# A nanobody against a bacterial nucleotidyl transferase domain

The starting design is a nanobody that rests mainly through CDR2 and CDR3 on helices and a strand of its target, a bacterial polymerase nucleotidyl transferase domain-containing protein.

Target sequence: MNKFVDYEQAIAGVCREVGVVRLDLFGSITKSGFGPESDVDVLARFDRRPGRMFGRYFELKERLEEIFGRPVDVVIEDAVHNPYFREALQRTRVRVYEA

Starting nanobody: QVQLVESGGGLVQAGGSLRLSCVVSGSVLDYVGVGWYRQAPGKQRELVAAIMFDDSPEYVDSVKGRFTISKDNAKKTVYLQMNSLKPEDTADYFCNLVLQFSRENQVWGQGTQVTVSS

Predicted structure:
């Protein structure tokens, strides 16, 4: 987790601005081998404010790509319907922000 | 894989109306949103309107109050109702899905041409 200290402050700022109440990393980035070539997958729960979800989703994606310096896939937690995928997320998810 | 088929374009006089349709086909997908985009000759493709899983619509300022985005989940169709059309609305119109799990899910259809004559 010390490897993410510089990322944590920047991530928290983006989450506050965009209205993300919970952000986790998951997948390969949560393994001990995180490096410059590792993929970044995030699981986000947005607050319940009405409107602007499209803009907030893409702003989060773009801002996180700036922080990590690589492509980021954003998965919206509230829209995950597949129970097998939901279970797989629990096995690798690591919380990096919570409001 | 998901396929998108746009329709409903055509030639219309300024002040007229058109309704565009975007039919989503392919495997059952948990898409989280749909955006309508347009591209005029020599211009970059730009967002026009979007609707997300929470049914929140979003519009660029130039179409706000004139365009309405809506969806029919049973028909797997997203609509763009375009009223009070202006010559500057002339463009190819495309829809695209926001999918949770693949960056290569940015699949563009052929689009549908809208021409607004003065």

The binder's L47, A50, M52 and V98 gather around target F54, while its Q100 hydrogen-bonds to the backbone of target I76. Numbering runs sequentially along each chain, and edits always name binder residues. All structures and binding outcomes here are in silico predictions, not measurements.

## 1. What do S102→A and E104→P do in CDR3?

The variant ranks far worse than the start. Neither original residue has a steady target partner, yet the binder can no longer be placed reliably. Proline may restrict the loop's shape, but the two edits are not separated.

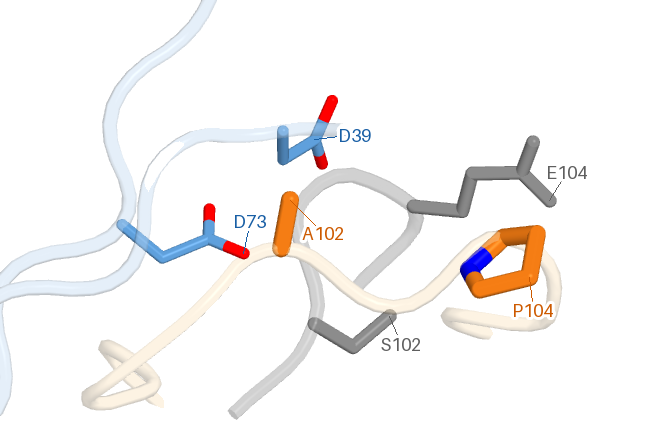
S102→A and E104→P near target D39 and D73, with old side chains gray, new ones orange and target residues blue. The close-ups each come from a single predicted structure, whose polar contacts are dashed; the text counts only contacts that most of the models share.

## 2. How does Q100→E fare?

Predicted affinity decreases sharply. Glutamine lies against target V75 and bonds to the I76 backbone, whereas the glutamate variant has no dependable pose. A negative charge probably suits this nonpolar strand poorly, and glutamate also lacks the amide's hydrogen-bond donor.

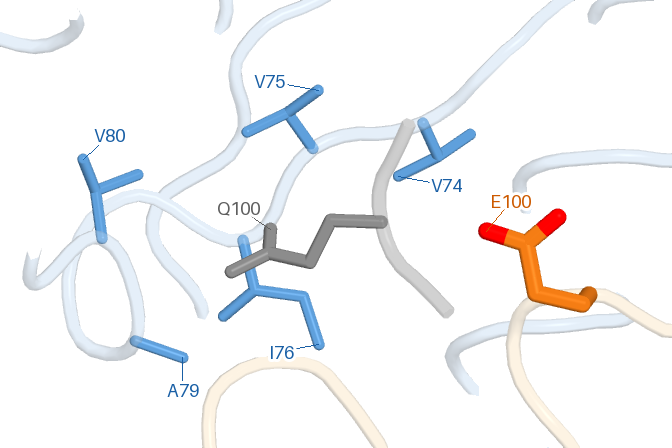
Q100→E, overlaid on the earlier pose beside target V75 and I76.

## 3. What follows from E58→F, Q100→V, F101→L and R103→T?

The variant greatly underperforms the start in silico, and its placement is uncertain. The edits disturb both E58's hydrogen bonds to the target backbone at F54 and G55 and CDR3's contacts with target D73, V75 and F85, so none can be blamed alone.

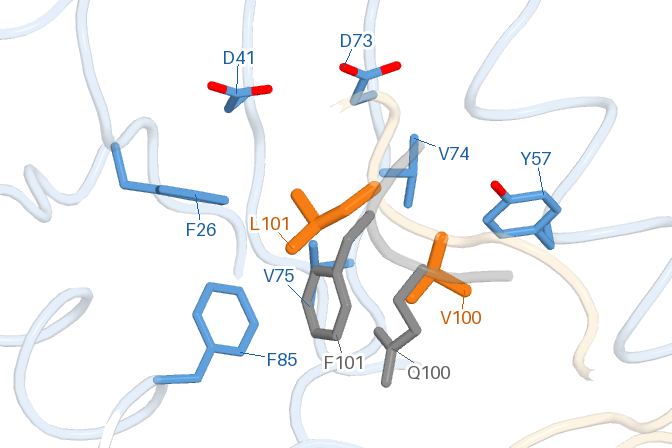
F101→L and Q100→V near target V74, V75 and F85.

## 4. How do D54→V and L99→I compare with the start?

The pair ranks better and becomes the working design. In CDR2, D54 only grazes target M53, while valine nestles against M53, D78 and A79. Binder position 99 loses a faint contact with target Y57. The pose also shifts, bringing framework Y37 onto target F54 and taking binder F53 off the target, so the gain may reflect more than added nonpolar surface.

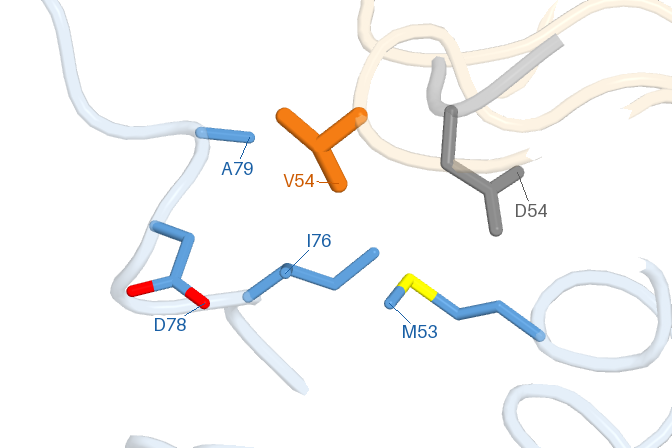
D54→V beside target M53, D78 and A79.

## 5. What happens with V32→I, V34→Y, M52→L and F53→W?

Predicted affinity increases, and all four edits carry forward. Where F53 has no steady partner, tryptophan spreads over target I76, D78 and A79 and hydrogen-bonds to the D78 backbone. Binder position 32 trades target A79 for Y57 and I76. L52 keeps methionine's contacts with target M53 and F54, and position 34 still only brushes F54.

CDR1 also reaches the target's V80–N82 loop. Fuller packing around target I76 plausibly helps, though the credit belongs to the group.

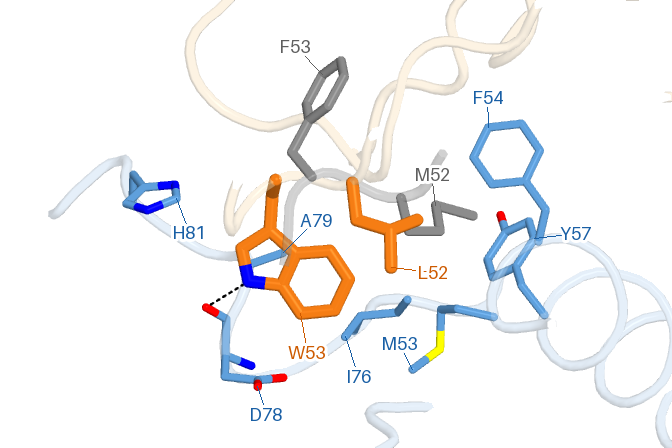
M52→L and F53→W among target M53, F54, I76 and D78.

## 6. What comes of the reversal V54→D?

It outperforms the working design in silico and is kept. By now V54 has no steady contact, whereas aspartate forms a salt bridge with target R48. The surrounding edits have probably given this charge a partner it lacked at the start.

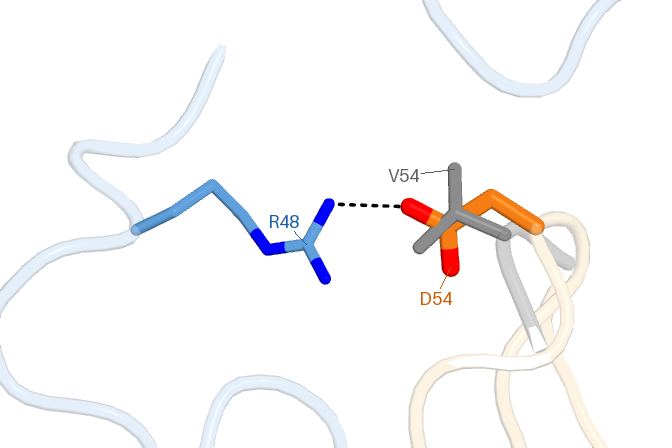
V54→D beside target R48.

## 7. Where do L52→S and Q100→V lead?

They are expected to reduce affinity. Serine exchanges leucine's packing against target M53 and F54 for a hydrogen bond to the F54 backbone. Valine still meets target V75 but loses the bond to I76. The links to target R48 and the D78 backbone also break, and the new bond apparently cannot compensate.

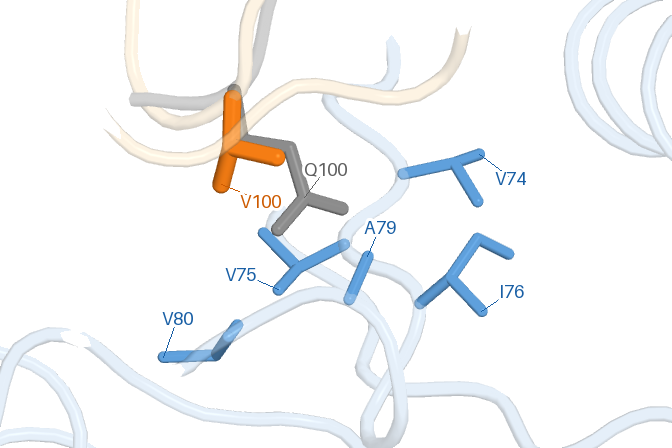
Q100→V beside target V75 and I76.

## 8. What is the effect of L29→N in CDR1?

The ranking is essentially unchanged, and the working design keeps leucine. L29 leans on target H81 and N82, while asparagine makes no lasting contact, suggesting that this packing contributes little.

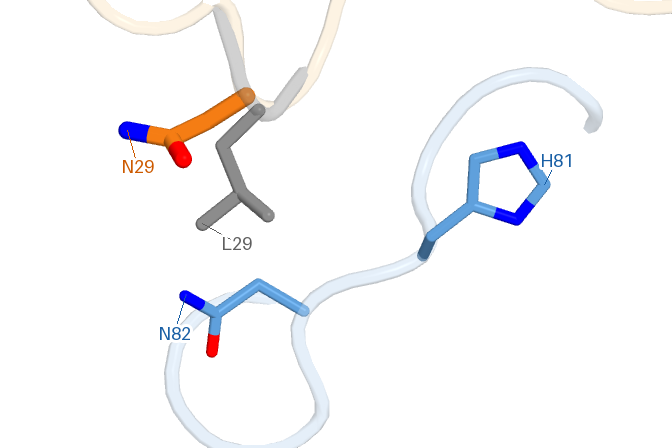
L29→N near target H81 and N82.

## 9. How do I32→A and W53→F perform together?

They rank far worse, with no reliable pose. Both original side chains contact target I76, with I32 also reaching target Y57 and W53 bonding to the D78 backbone. Shrinking both may leave too little to cover this patch.

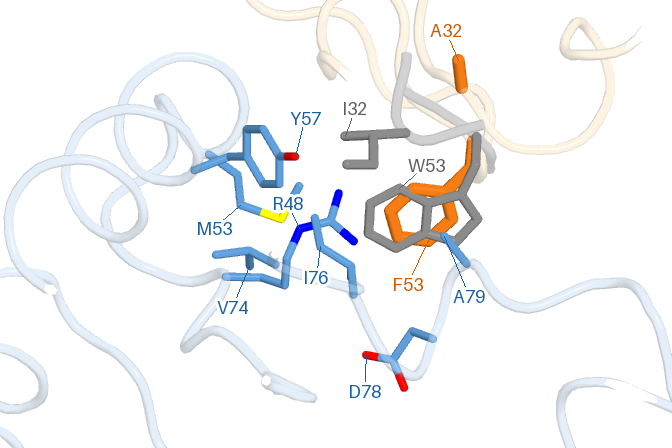
I32→A and W53→F, overlaid on the earlier pose near target Y57, I76 and D78.

## 10. What about D30→G, Y31→L, V98→T and R103→M?

Predicted affinity decreases steeply. Glycine loses D30's hydrogen bonds to the target backbone at H81 and N82, and methionine replaces R103's salt bridge to target D39 with packing. Threonine keeps valine's neighbours, target F54, Y57 and F58, but brings a hydroxyl among their rings. Binder position 31 stays marginal. Lost polar links, including the bridge to target R48, are a plausible cause.

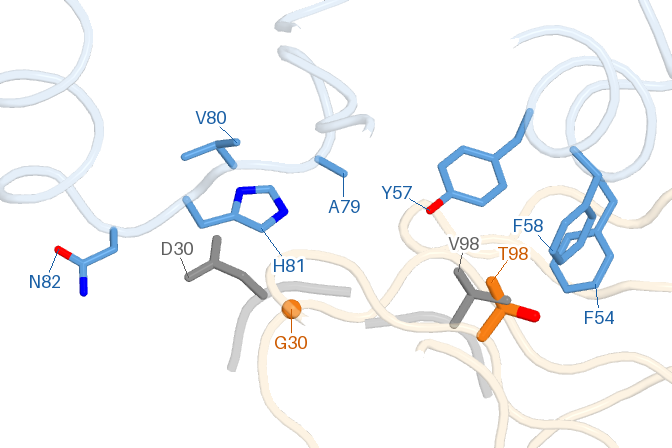
V98→T and D30→G with target F54, Y57, F58, H81 and N82.

## 11. How does the design respond to Y34→V and Q106→E?

The variant underperforms in silico. Either residue at binder position 34 only skims target F54, and either at 106 rests on target F58. The contacts do not explain the decline.

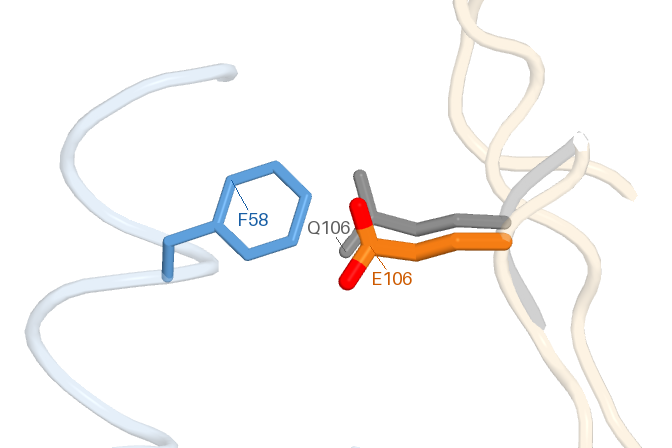
Q106→E beside target F58.

## 12. What do I32→L, Y34→M, G35→Y and F101→M yield?

This variant ranks far worse and finds no convincing placement. It reshapes I32, which meets target Y57 and I76, and F101, which meets target V75, V80 and F85. Binder positions 34 and 35 lie close to target F54, so tyrosine in place of glycine might crowd the interface, though no edit is isolated.

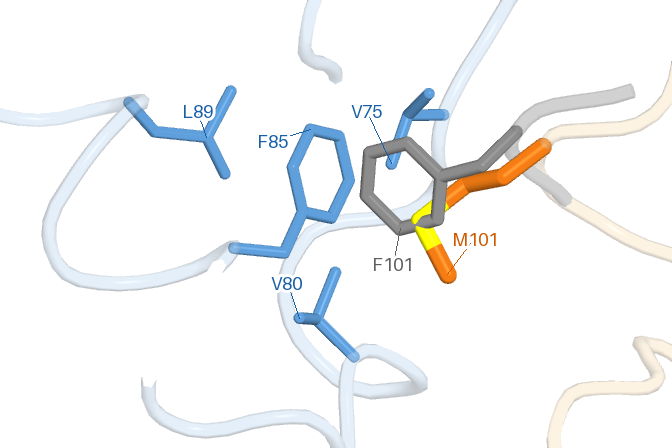
F101→M near target V75, V80 and F85.

## 13. What results from I32→T, A50→W, F101→L and N105→L?

The set is expected to reduce affinity greatly, and no trustworthy pose emerges. Tryptophan may be too large where A50 meets target F54, and leucine's side chain cannot replace N105's hydrogen bond to target Y57. The nonpolar contacts of binder I32 and F101 may suffer too.

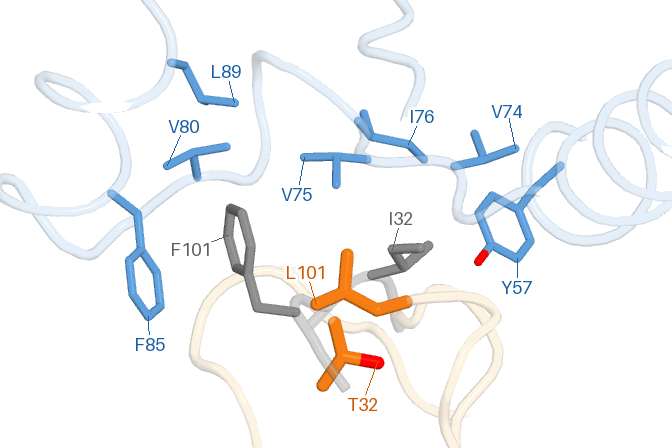
F101→L and I32→T, overlaid on the earlier pose near target Y57, I76 and F85.

## 14. How do L52→M, W53→Y, F101→L and S102→A rank?

They rank worse than the working design. Tyrosine preserves tryptophan's packing but not its bond to target D78, and L101 retains target F85 while losing V75 and V80. M52 keeps the same partners, and position 102 still has none. Thinner CDR3 packing and a lost salt bridge to target R48 may both contribute.

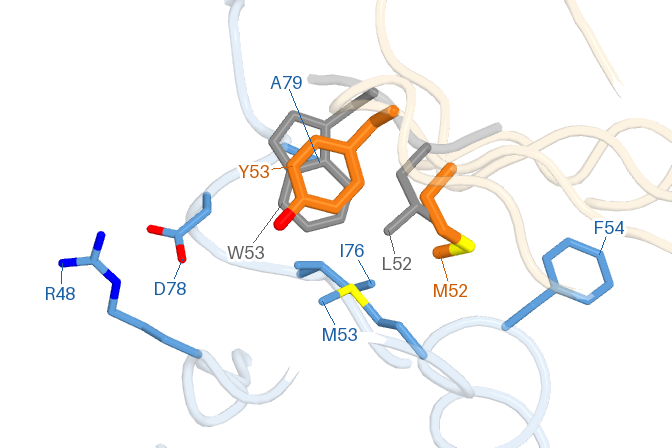
W53→Y and L52→M near target M53, F54, I76 and D78.

## 15. What changes with L52→I and F101→M?

Predicted affinity decreases. Isoleucine holds target M53 but loses F54, while methionine keeps target V75 and F85 and swaps V80 for F26. Both replacements are nonpolar, so shape probably matters at one or both positions.

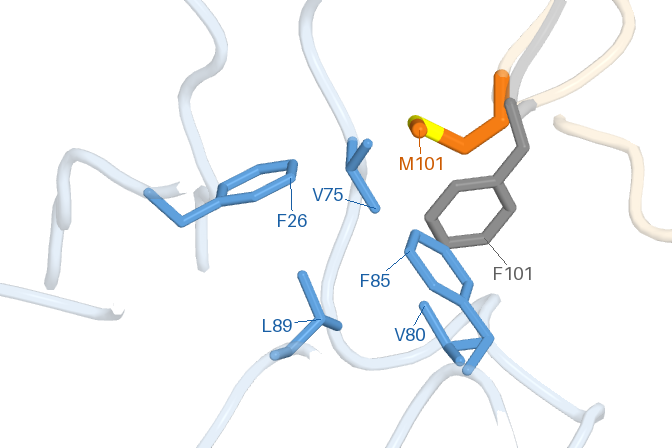
F101→M among target F26, V75, V80 and F85.

## 16. What does F101→W do?

It underperforms the working design in silico. Tryptophan keeps target V75, V80 and F85 and adds F26 and L89, but binder D54 loses its salt bridge to target R48. The larger ring may nudge the binder out of position despite touching more surface.

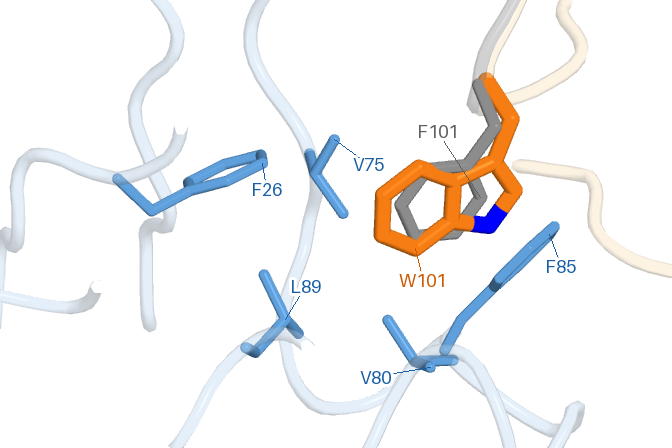
F101→W among target F26, V75, V80, F85 and L89.

## 17. How does W53→F fare alone?

Predicted affinity stays about level, and tryptophan is retained. Phenylalanine still covers target M53, D78 and A79, without the I76 contact or the D78 hydrogen bond. That bond therefore seems dispensable, and the large drop in variant 9 probably stems from I32→A or from the combination.

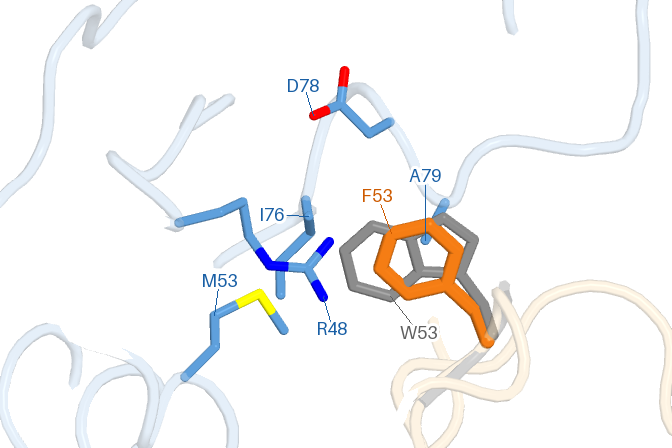
W53→F beside target M53, I76, D78 and A79.

## Which design ranks best overall?

Variant 6 does, ranking far better than the start with a confidently predicted interface. It carries V32→I, V34→Y, M52→L, F53→W and L99→I, with position 54 back to aspartate.

Final nanobody: QVQLVESGGGLVQAGGSLRLSCVVSGSVLDYIGYGWYRQAPGKQRELVAAILWDDSPEYVDSVKGRFTISKDNAKKTVYLQMNSLKPEDTADYFCNLVIQFSRENQVWGQGTQVTVSS

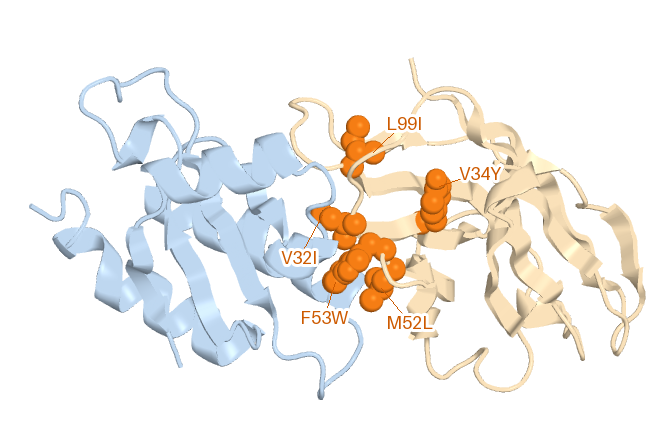
The final complex, with the target pale blue, the binder pale orange and side chains that differ from the start as orange spheres.

## What does this target want from a binder?

The predictions favor closely fitted nonpolar side chains. The binder's Y37, L47, A50, L52 and V98 surround target F54, and its I32 spans target Y57 and I76. Tryptophan or phenylalanine serves at binder position 53, while phenylalanine is favored at 101, against target V75, V80 and F85.

Around this core, the favored design hydrogen-bonds to the target backbone through D30, E58 and a neutral Q100. It also pairs binder D54 with target R48, and binder R103 with target D39.

The clearest things to avoid are a negative charge at binder position 100 and a larger ring at 101. Combined edits also argue, less directly, against shrinking I32 or L52, adding bulk at G35 or A50, placing proline at 104, and removing the polar links around the core.